# Mutating a nanobody against a VapC toxin

The target is a type II toxin-antitoxin system VapC family toxin from Novosphingobium naphthalenivorans.

Target sequence: EEQLFLSVVSLAELRHGIERLDDGGRKAALDVWLTEQLAPRFEERLLLVDPGTADQWGRVVARTQSAGRPMGAMDAFLAAHALQHQLTLVTRNVSDFEAAGVRLFNPWTEGKQS

Starting nanobody, numbered sequentially along the chain: QVQLVESGGGLVQAGGSLRLSCAASGRGSSTYDMGWFRQAPGKEREIVGAIAPLDGSTYYADSVRGRVTISRDYAQNTVYLQMNSLKPEDTAVYYCAAWPIVRVYVVRPGANLYYWGQGTQVTVSS

The two are predicted to dock like this:
């Protein structure tokens, strides 16, 4: 069973990052990858922002504000998707999400700690 | 799906330098985070460092602070680990690893995210 899901918010962040690159072969290659490989691969596992996501988003933002660790809107949508679907968020920035109540995994550091 | 082949290991004297290479192949491999781990005899595998594909961010473990540099050649789809000022305690099998770009995915609990190479031996003699 394929265990990876893609948030539509992640697609937005990827397109933004690609568009910031200087024109050239790398930007063109990443554009092809995004449109021809990534997006089609996840058509059936793409998480959209729907009313359930919006509900979780509001809860996450309130919770993190109450904890004194306010979270940016995009991060809150990623956390909301993970919570809505009972999934783990893969991130380098574990501390940014600690107050959101979402399960986290940092592949850059987990090899030391397991 | 993703295949990783390390090279460049060998025997080197303390104080010397060595450059490891990891060629990645497979669908979408140019967009994966990549990094190096090492495992000394009788010890657990530990991260050495990593590089992100989109923003070029790097991470280095404290044990190698200031002595290693990770770089990536996107045309060759190859990641390099330049190691300088090598010490006998750097002796280990060095593994290249790849995993999906962080912040792009959410996953079911317990998912195995890592692809591993076969490893290359680095031996630092006194």
């Amino acid at each position: 069973e394929e265990q990876l899901f893609l948030s539509v918010v992640s697609l937005a962040e990827l397109r933004h990052g690609i568009e910031r690159l200087d024109d050239g072969g790398r930007k063109a290659a990443l554009d092809v990858w995004l449109t021809e490989q990534l997006a089609p691969r996840f058509e059936e596992r793409l998480l959209l922002v729907d009313p359930g996501t919006a509900d979780q988003w509001g809860r996450v933002v309130a919770r993190t504000q109450s904890a004194g660790r306010p979270m940016g809107a995009m991060d809150a949508f990623l956390a909301a998707h993970a919570l809505q679907h009972q999934l783990t968020l893969v991130t380098r920035n574990v501390s940014d999400f600690e107050a959101a109540g979402v399960r986290l995994f940092n592949p850059w550091t987990e090899g030391k700690q397991s | 799906q993703v295949q990783l082949v390390e090279s460049g290991g060998g025997l080197v004297q303390a104080g010397g330098s060595l450059r490891l290479s990891c060629a990645a192949s497979g669908r979408g491999s140019s967009t994966y985070d990549m990094g190096w781990f090492r495992q000394a005899p009788g010890k657990e595998r530990e991260i050495v460092g990593a590089i992100a594909p989109l923003d070029g961010s790097t991470y280095y473990a404290d044990s190698v602070r200031g002595r290693v540099t990770i770089s990536r050649d996107y045309a060759q789809n190859t990641v390099y680990l330049q190691m300088n000022s090598l010490k006998p305690e750097d002796t280990a099998v060095y593994y290249c690893a790849a995993w999906p770009i962080v912040r792009v995915y959410v996953v079911r609990p317990g998912a195995n995210l890592y692809y591993w190479g076969q490893g290359t031996q680095v031996t630092v003699s006194s």

All structures and outcomes here are computed predictions, not measurements.

## 1. P109K and L113K

Problem: Can the P109K, L113K mutant out-bind the starting design?

Solution: No, it ties in the prediction, so the start remains the working design. In CDR3, P109 only grazes the target and its replacement finds no steady partner. L113 rests on target F105, which lysine scarcely reaches. That packing appears dispensable at this stage.

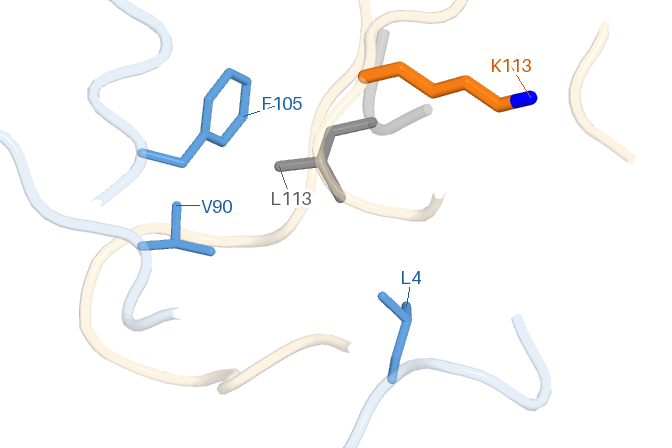
L113K beside target L4, V90 and F105, with the old side chain gray, the new one orange and target residues blue. The close-ups each come from a single predicted structure, whose polar contacts are dashed; some don't hold up in repeat predictions, and the text doesn't count them.

## 2. D33I, L54D and Y105R

Problem: What do D33I, L54D and Y105R do to the strength of the complex?

Solution: They are predicted to weaken it greatly, and no reliable structure emerges. Beforehand, D33 in CDR1 has no steady contact, L54 in CDR2 meets target L14 and L30, and Y105 in CDR3 lies against target L4, L6, L38 and F42. Placing charges against these hydrophobic patches is a plausible cause.

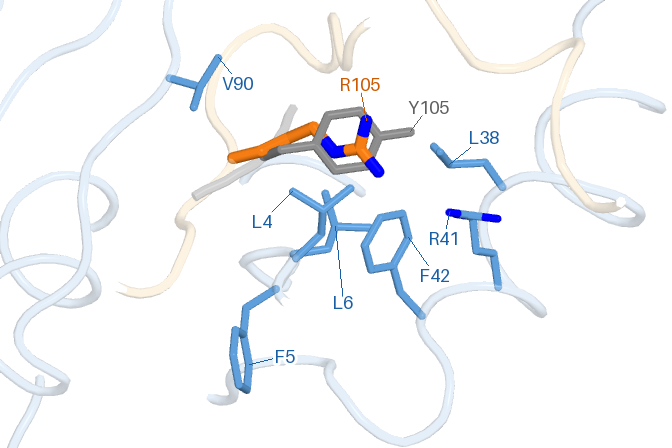
Y105R with target residues including L4, L6, L38 and F42.

## 3. R27Y, W99I and P109S

Problem: Could you check whether R27Y, W99I and P109S give the target a stronger partner than the working design?

Solution: No, an equivalent one is predicted. In CDR1, Y27 merely brushes target E36 and Q37, where arginine has no steady hold. In CDR3, I99 preserves the tryptophan's packing against target P107 and W108, while position 109 stays peripheral.

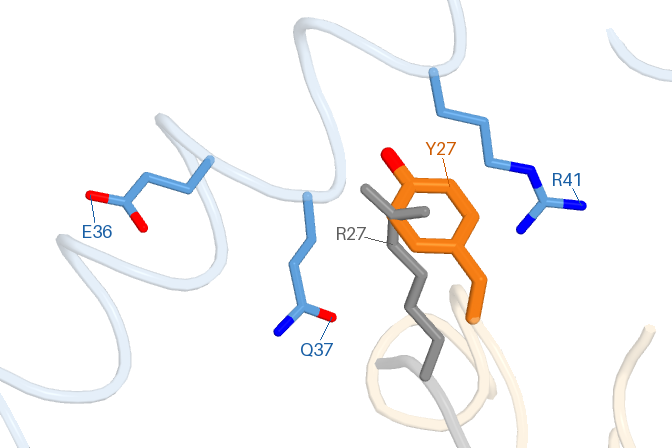
R27Y near target E36, Q37 and R41.

## 4. R27W and T58H

Problem: Can the R27W, T58H mutant out-bind the working design?

Solution: No, the two are computed to bind about equally. Neither original residue has a steady contact. W27 now lies against target Q37 and R41, and H58 in CDR2 skims target W108, yet the added contact brings no clear benefit.

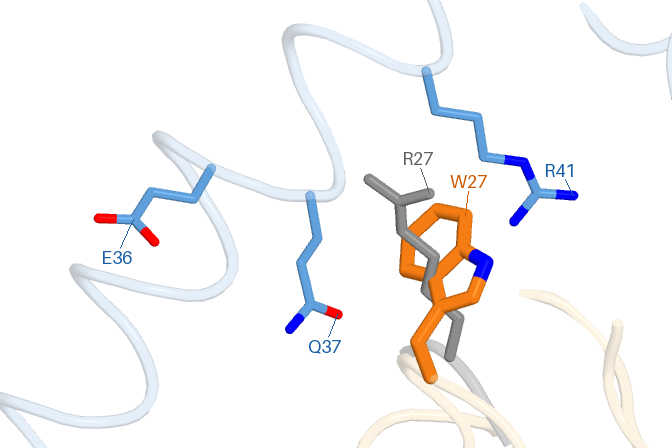
R27W near target E36, Q37 and R41.

## 5. S30G, T31L and A52S

Problem: What do S30G, T31L and A52S do to the strength of the complex?

Solution: They strengthen it in the model, and this mutant becomes the working design. In CDR1, position 30 still lacks a steady partner, while L31 takes over the threonine's contact with target W33. In CDR2, S52 gains packing against target W108. Leucine may suit the aromatic ring better than polar threonine, but no mutation is tested alone.

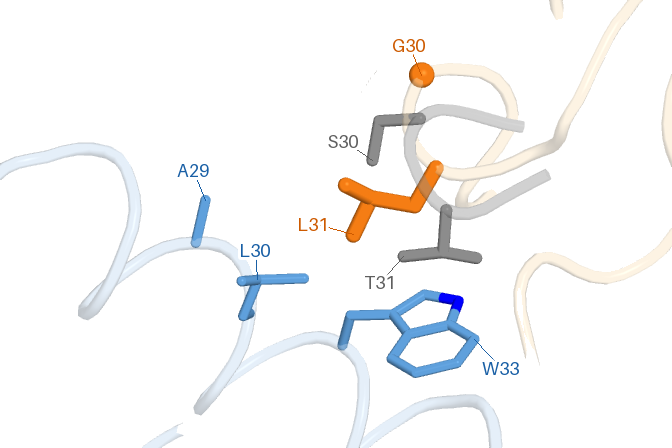
T31L and S30G beside target A29, L30 and W33.

## 6. A50V, A111H and Y114W

Problem: Do A50V, A111H and Y114W give the target a stronger partner?

Solution: No, a far weaker one is predicted. V50 in CDR2 still meets target W108, and H111 in CDR3 still meets target Q3. W114, however, lacks the tyrosine's hydrogen bond to the target P107 backbone, and binder D33 and S52 lose their contact with target W108. The larger side chains may crowd this loop.

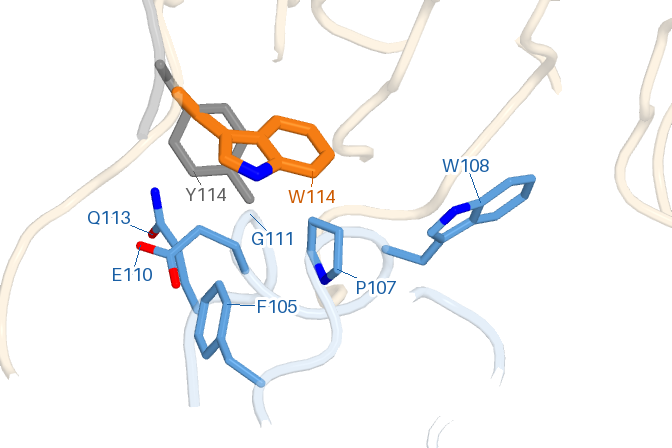
Y114W with target residues including P107, W108 and G111.

## 7. V102F and L113F

Problem: Can the V102F, L113F mutant out-bind the working design?

Solution: No, the prediction is a tie. In CDR3, F102 keeps the valine's contacts with target L6 and L38 and extends to target L14 and F42. F113, like leucine, covers target V90 and F105. Both sites seem to accept a larger hydrophobic group without rewarding it.

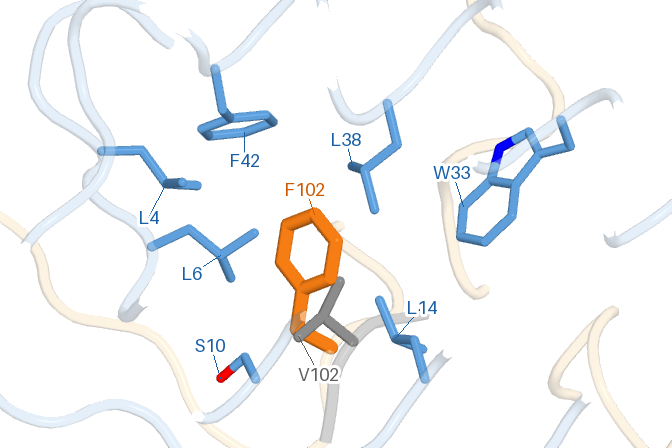
V102F with target residues including L6, L14, L38 and F42.

## 8. S52I, L54I and L113T

Problem: How do S52I, L54I and L113T affect the strength of the complex?

Solution: They sharply weaken predicted binding. In CDR2, I52 adds target R92 to its contact with target W108, and position 54, previously marginal, makes a backbone hydrogen bond to target R26. T113 keeps target F105 but loses V90, and binder D33 parts from target W108. These losses may outweigh the gains.

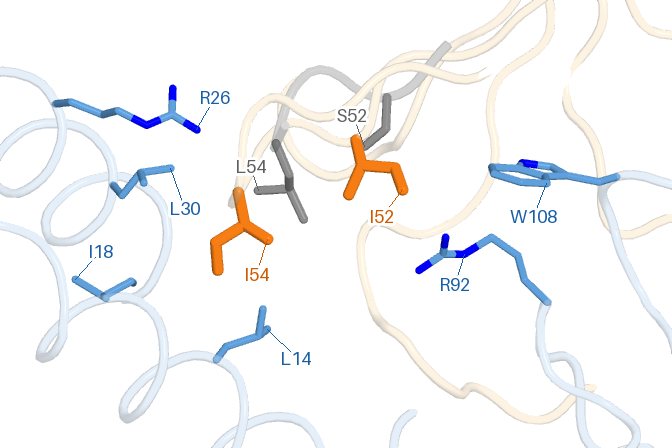
L54I and S52I with target residues including R26, R92 and W108.

## 9. D33L and L113Q

Problem: Could you check whether D33L and L113Q give the target a stronger partner?

Solution: No, the model gives a much weaker one. In the working design D33 sits against target W108, which L33 hardly reaches. Q113 loses target V90, and binder S52 also leaves target W108. Since lysine at 113 is tolerated in the starting design, polarity there is an incomplete explanation, and the looser fit around target W108 may matter too.

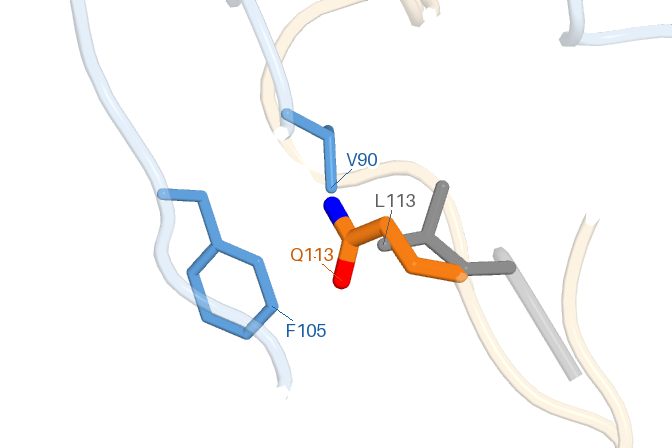
L113Q beside target V90 and F105.

## 10. R27N and R103L

Problem: Can the R27N, R103L mutant out-bind the working design?

Solution: No, predicted binding is level. N27 gives up only glancing contacts. In CDR3, leucine trades the salt bridges that R103 makes with target E13 and D75 for packing against target L14, which suggests those bridges are replaceable.

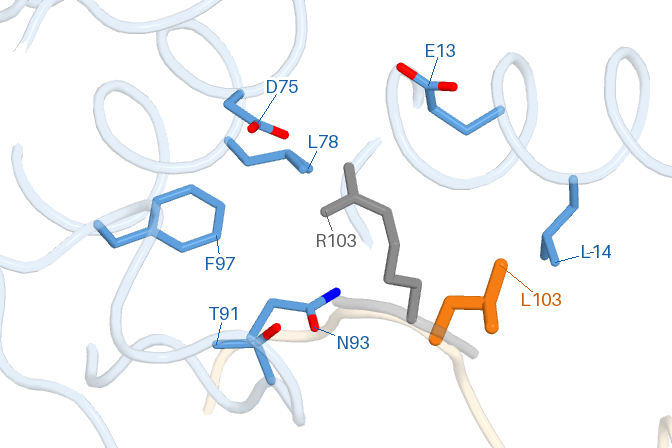
R103L with target residues including E13, L14 and D75.

## 11. P100F and V106L

Problem: What do P100F and V106L do to the strength of the complex?

Solution: They are predicted to strengthen it, and both CDR3 mutations join the working design. Where proline only skims target L4, F100 nestles against target L4, L38 and F42. L106 keeps the backbone hydrogen bond with target F5 and gains target H81, while giving up packing against target F5 and T88. Better filling of either hydrophobic site could explain the gain.

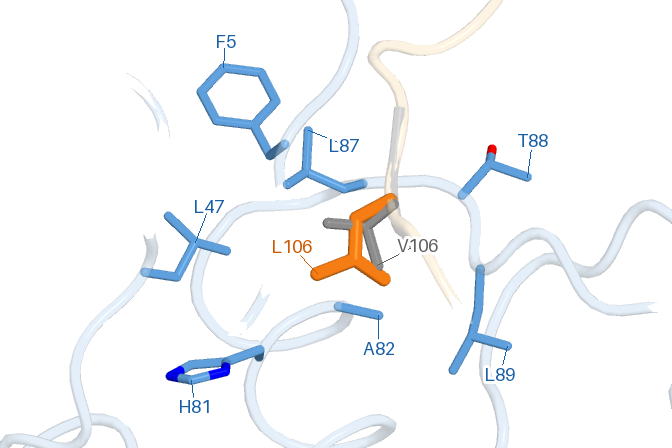
V106L with target residues including F5, H81, A82, L87 and L89.

## 12. P53A, R103S and V104S

Problem: Do P53A, R103S and V104S give the target a stronger partner?

Solution: Yes, a stronger one is predicted, and all three are carried forward. In CDR3, S103 gives up the salt bridges, while S104 exchanges packing against target L89 and F97 for a hydrogen bond to target T91. In CDR2, A53 makes a backbone hydrogen bond to target R26 that proline lacks, and neighboring L54 settles against target G17 and I18. Smaller residues may let both loops seat better.

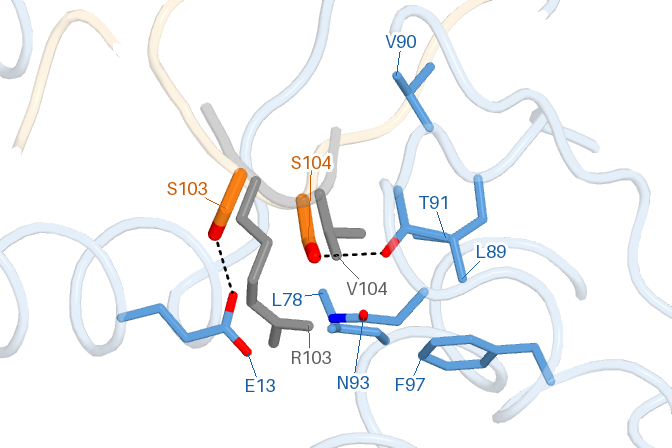
V104S and R103S with target residues including E13, L78 and T91.

## 13. R108T and A111D

Problem: Can the R108T, A111D mutant out-bind the working design?

Solution: No, it falls far short in the prediction. In CDR3, T108 retains the backbone bond with target Q3 but loses the arginine's packing against target Q3 and F5. D111 loses the alanine's backbone bonds to target S114 and only grazes target Q3. A shorter side chain at 108, a charge at 111, or both may loosen this stretch.

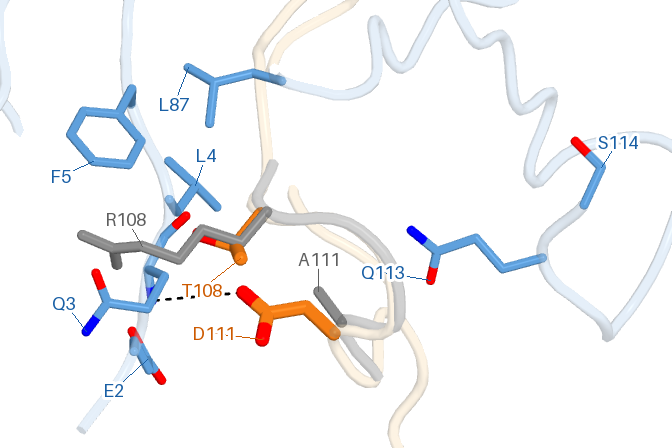
R108T and A111D with target residues including Q3, F5 and S114.

## 14. W99V and P109S

Problem: What do W99V and P109S do to the strength of the complex?

Solution: They weaken it in the model. V99 still meets target P107 and W108, and position 109 stays marginal, but binder S52, L54 and S104 each lose packing. P109S also appears in the earlier tie with W99I, so valine may be too small, although the surrounding design has changed too.

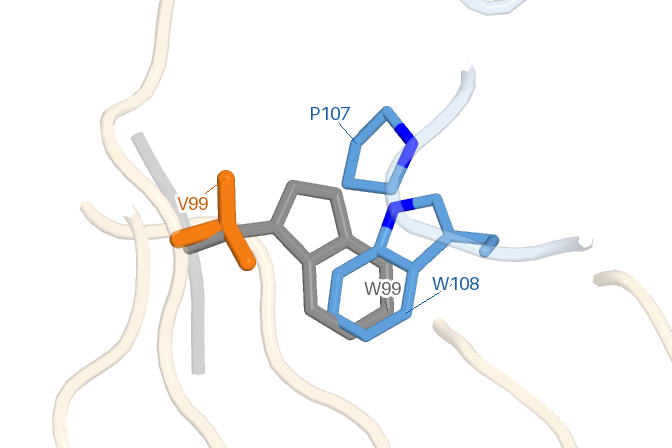
W99V beside target P107 and W108.

## 15. G30N, R108K and N112D

Problem: Could you check whether G30N, R108K and N112D give the target a stronger partner?

Solution: No, a comparable one is expected. N30 loses the glycine's backbone bond to target R26, while D112 in CDR3 firms up a faint contact with target Q113. K108 reproduces the arginine's contacts with target Q3 and F5, suggesting that either long, basic side chain serves.

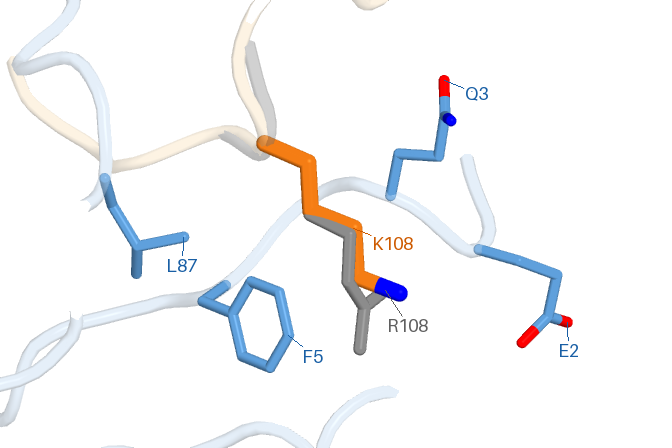
R108K beside target E2, Q3, F5 and L87.

## 16. S103R and S104T

Problem: Can the S103R, S104T mutant out-bind the working design?

Solution: No, its predicted binding is far weaker. The restored arginine touches the target only lightly and does not recover its salt bridges. T104 keeps the serine's hydrogen bonds and adds packing against target L89 and T91, but binder L54 leaves target G17 and I18. Extra bulk here may disturb the seating of CDR2.

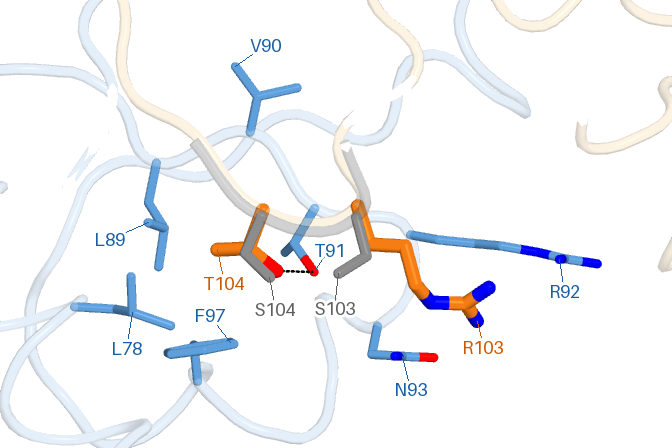
S104T and S103R with target residues including L78, L89, T91 and R92.

## 17. V102Y and N112G

Problem: How do V102Y and N112G affect the strength of the complex?

Solution: They are computed to weaken it severely. Y102 leaves target L6 for R92 and hydrogen bonds to target N93, while G112 loses only faint contacts. Given the earlier tolerance of phenylalanine, the hydroxyl may steer the ring out of the hydrophobic site. Glycine could also make the loop too flexible.

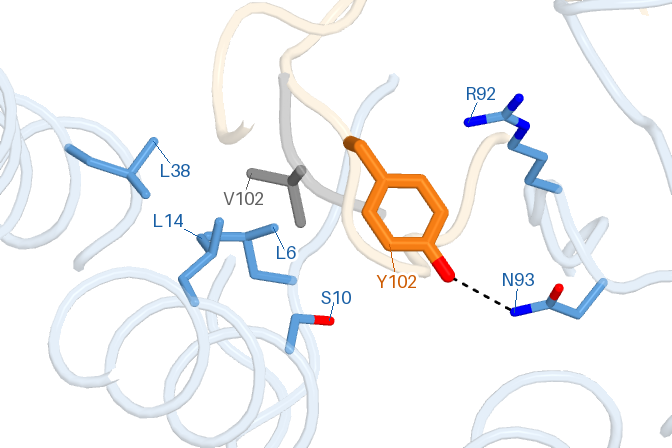
V102Y with target residues including L6, R92 and N93.

## 18. A53Q, F100E and V107L

Problem: Do A53Q, F100E and V107L give the target a stronger partner?

Solution: No, a weaker one is predicted. Q53 keeps the backbone bond to target R26. E100 forms a salt bridge with target R41 but abandons target L38 and F42, and L107 in CDR3 stops packing against target T88 while keeping their backbone bond. The charge pair apparently cannot repay the lost packing.

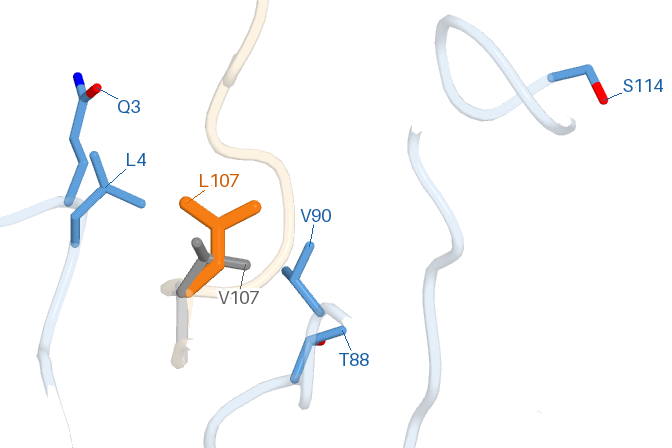
V107L with target residues including L4, T88 and V90.

## 19. V102N, L106V and L113P

Problem: Can the V102N, L106V, L113P mutant out-bind the working design?

Solution: No, it falls far short in the model. Polar N102 leaves target L6, V106 returns to its original contacts without target H81, and P113 holds target F105 but loses V90 and S114. Reduced hydrophobic packing along CDR3 is a likely cause, though the individual effects cannot be separated.

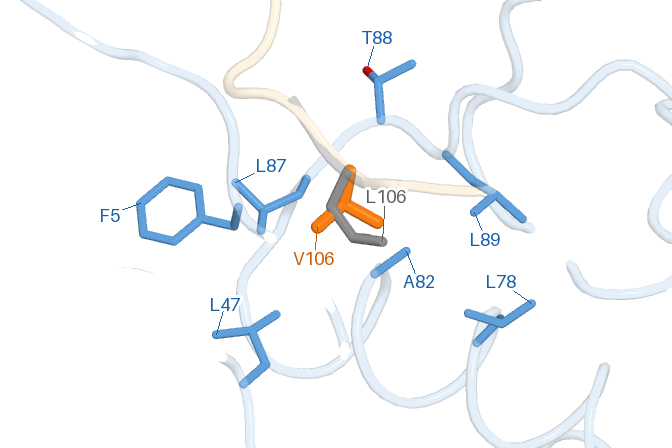
L106V with target residues including F5, A82, L87 and L89.

## The resulting design

Mutant 12 is the best overall and is predicted to bind far better than the start. It carries S30G, T31L, A52S, P53A, P100F, R103S, V104S and V106L.

Final sequence: QVQLVESGGGLVQAGGSLRLSCAASGRGSGLYDMGWFRQAPGKEREIVGAISALDGSTYYADSVRGRVTISRDYAQNTVYLQMNSLKPEDTAVYYCAAWFIVSSYLVRPGANLYYWGQGTQVTVSS

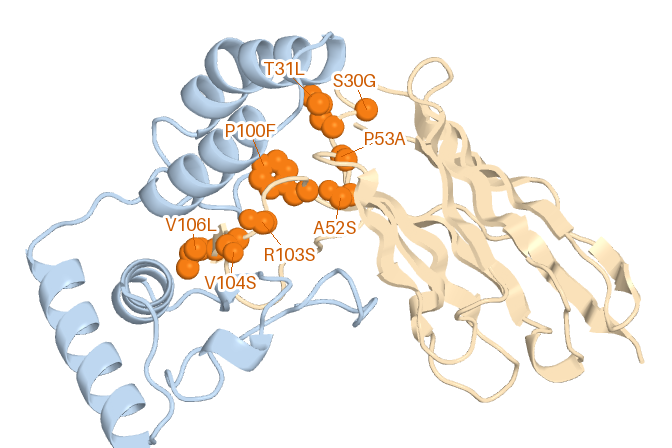
The final complex, with the target pale blue, the binder pale orange and side chains that differ from the start as orange spheres.

## What this target wants from a binder

The predictions favor a CDR3 whose residues 105 to 108 pair backbone to backbone with target V90, F5, T88 and Q3. Hydrophobic side chains surround that pairing: F100 against target L4, L38 and F42, valine or phenylalanine at 102 against target L6, Y105 and V107 against target L4 and V90, and L106 against target H81, A82, L87 and L89. Serines suit 103 and 104, arginine or lysine suits 108, alanine suits 111, and leucine or phenylalanine suits 113.

They also favor enclosing target P107 and W108 with binder D33, A50, S52 and the aromatic Y59, W99 and Y114. Binder L31 and I101 cover target W33, while L54 rests on target G17 and I18.

The predictions disfavor mutants with charges at 54, 100, 105 or 111, polar groups at 102, extra bulk at 50 and 52 or across the serine pair, or short side chains at 99 and 108. Because every mutant combines mutations, these preferences are inferences. Overall, preserved hydrophobic packing and backbone hydrogen bonds appear to serve predicted binding better than salt bridges do.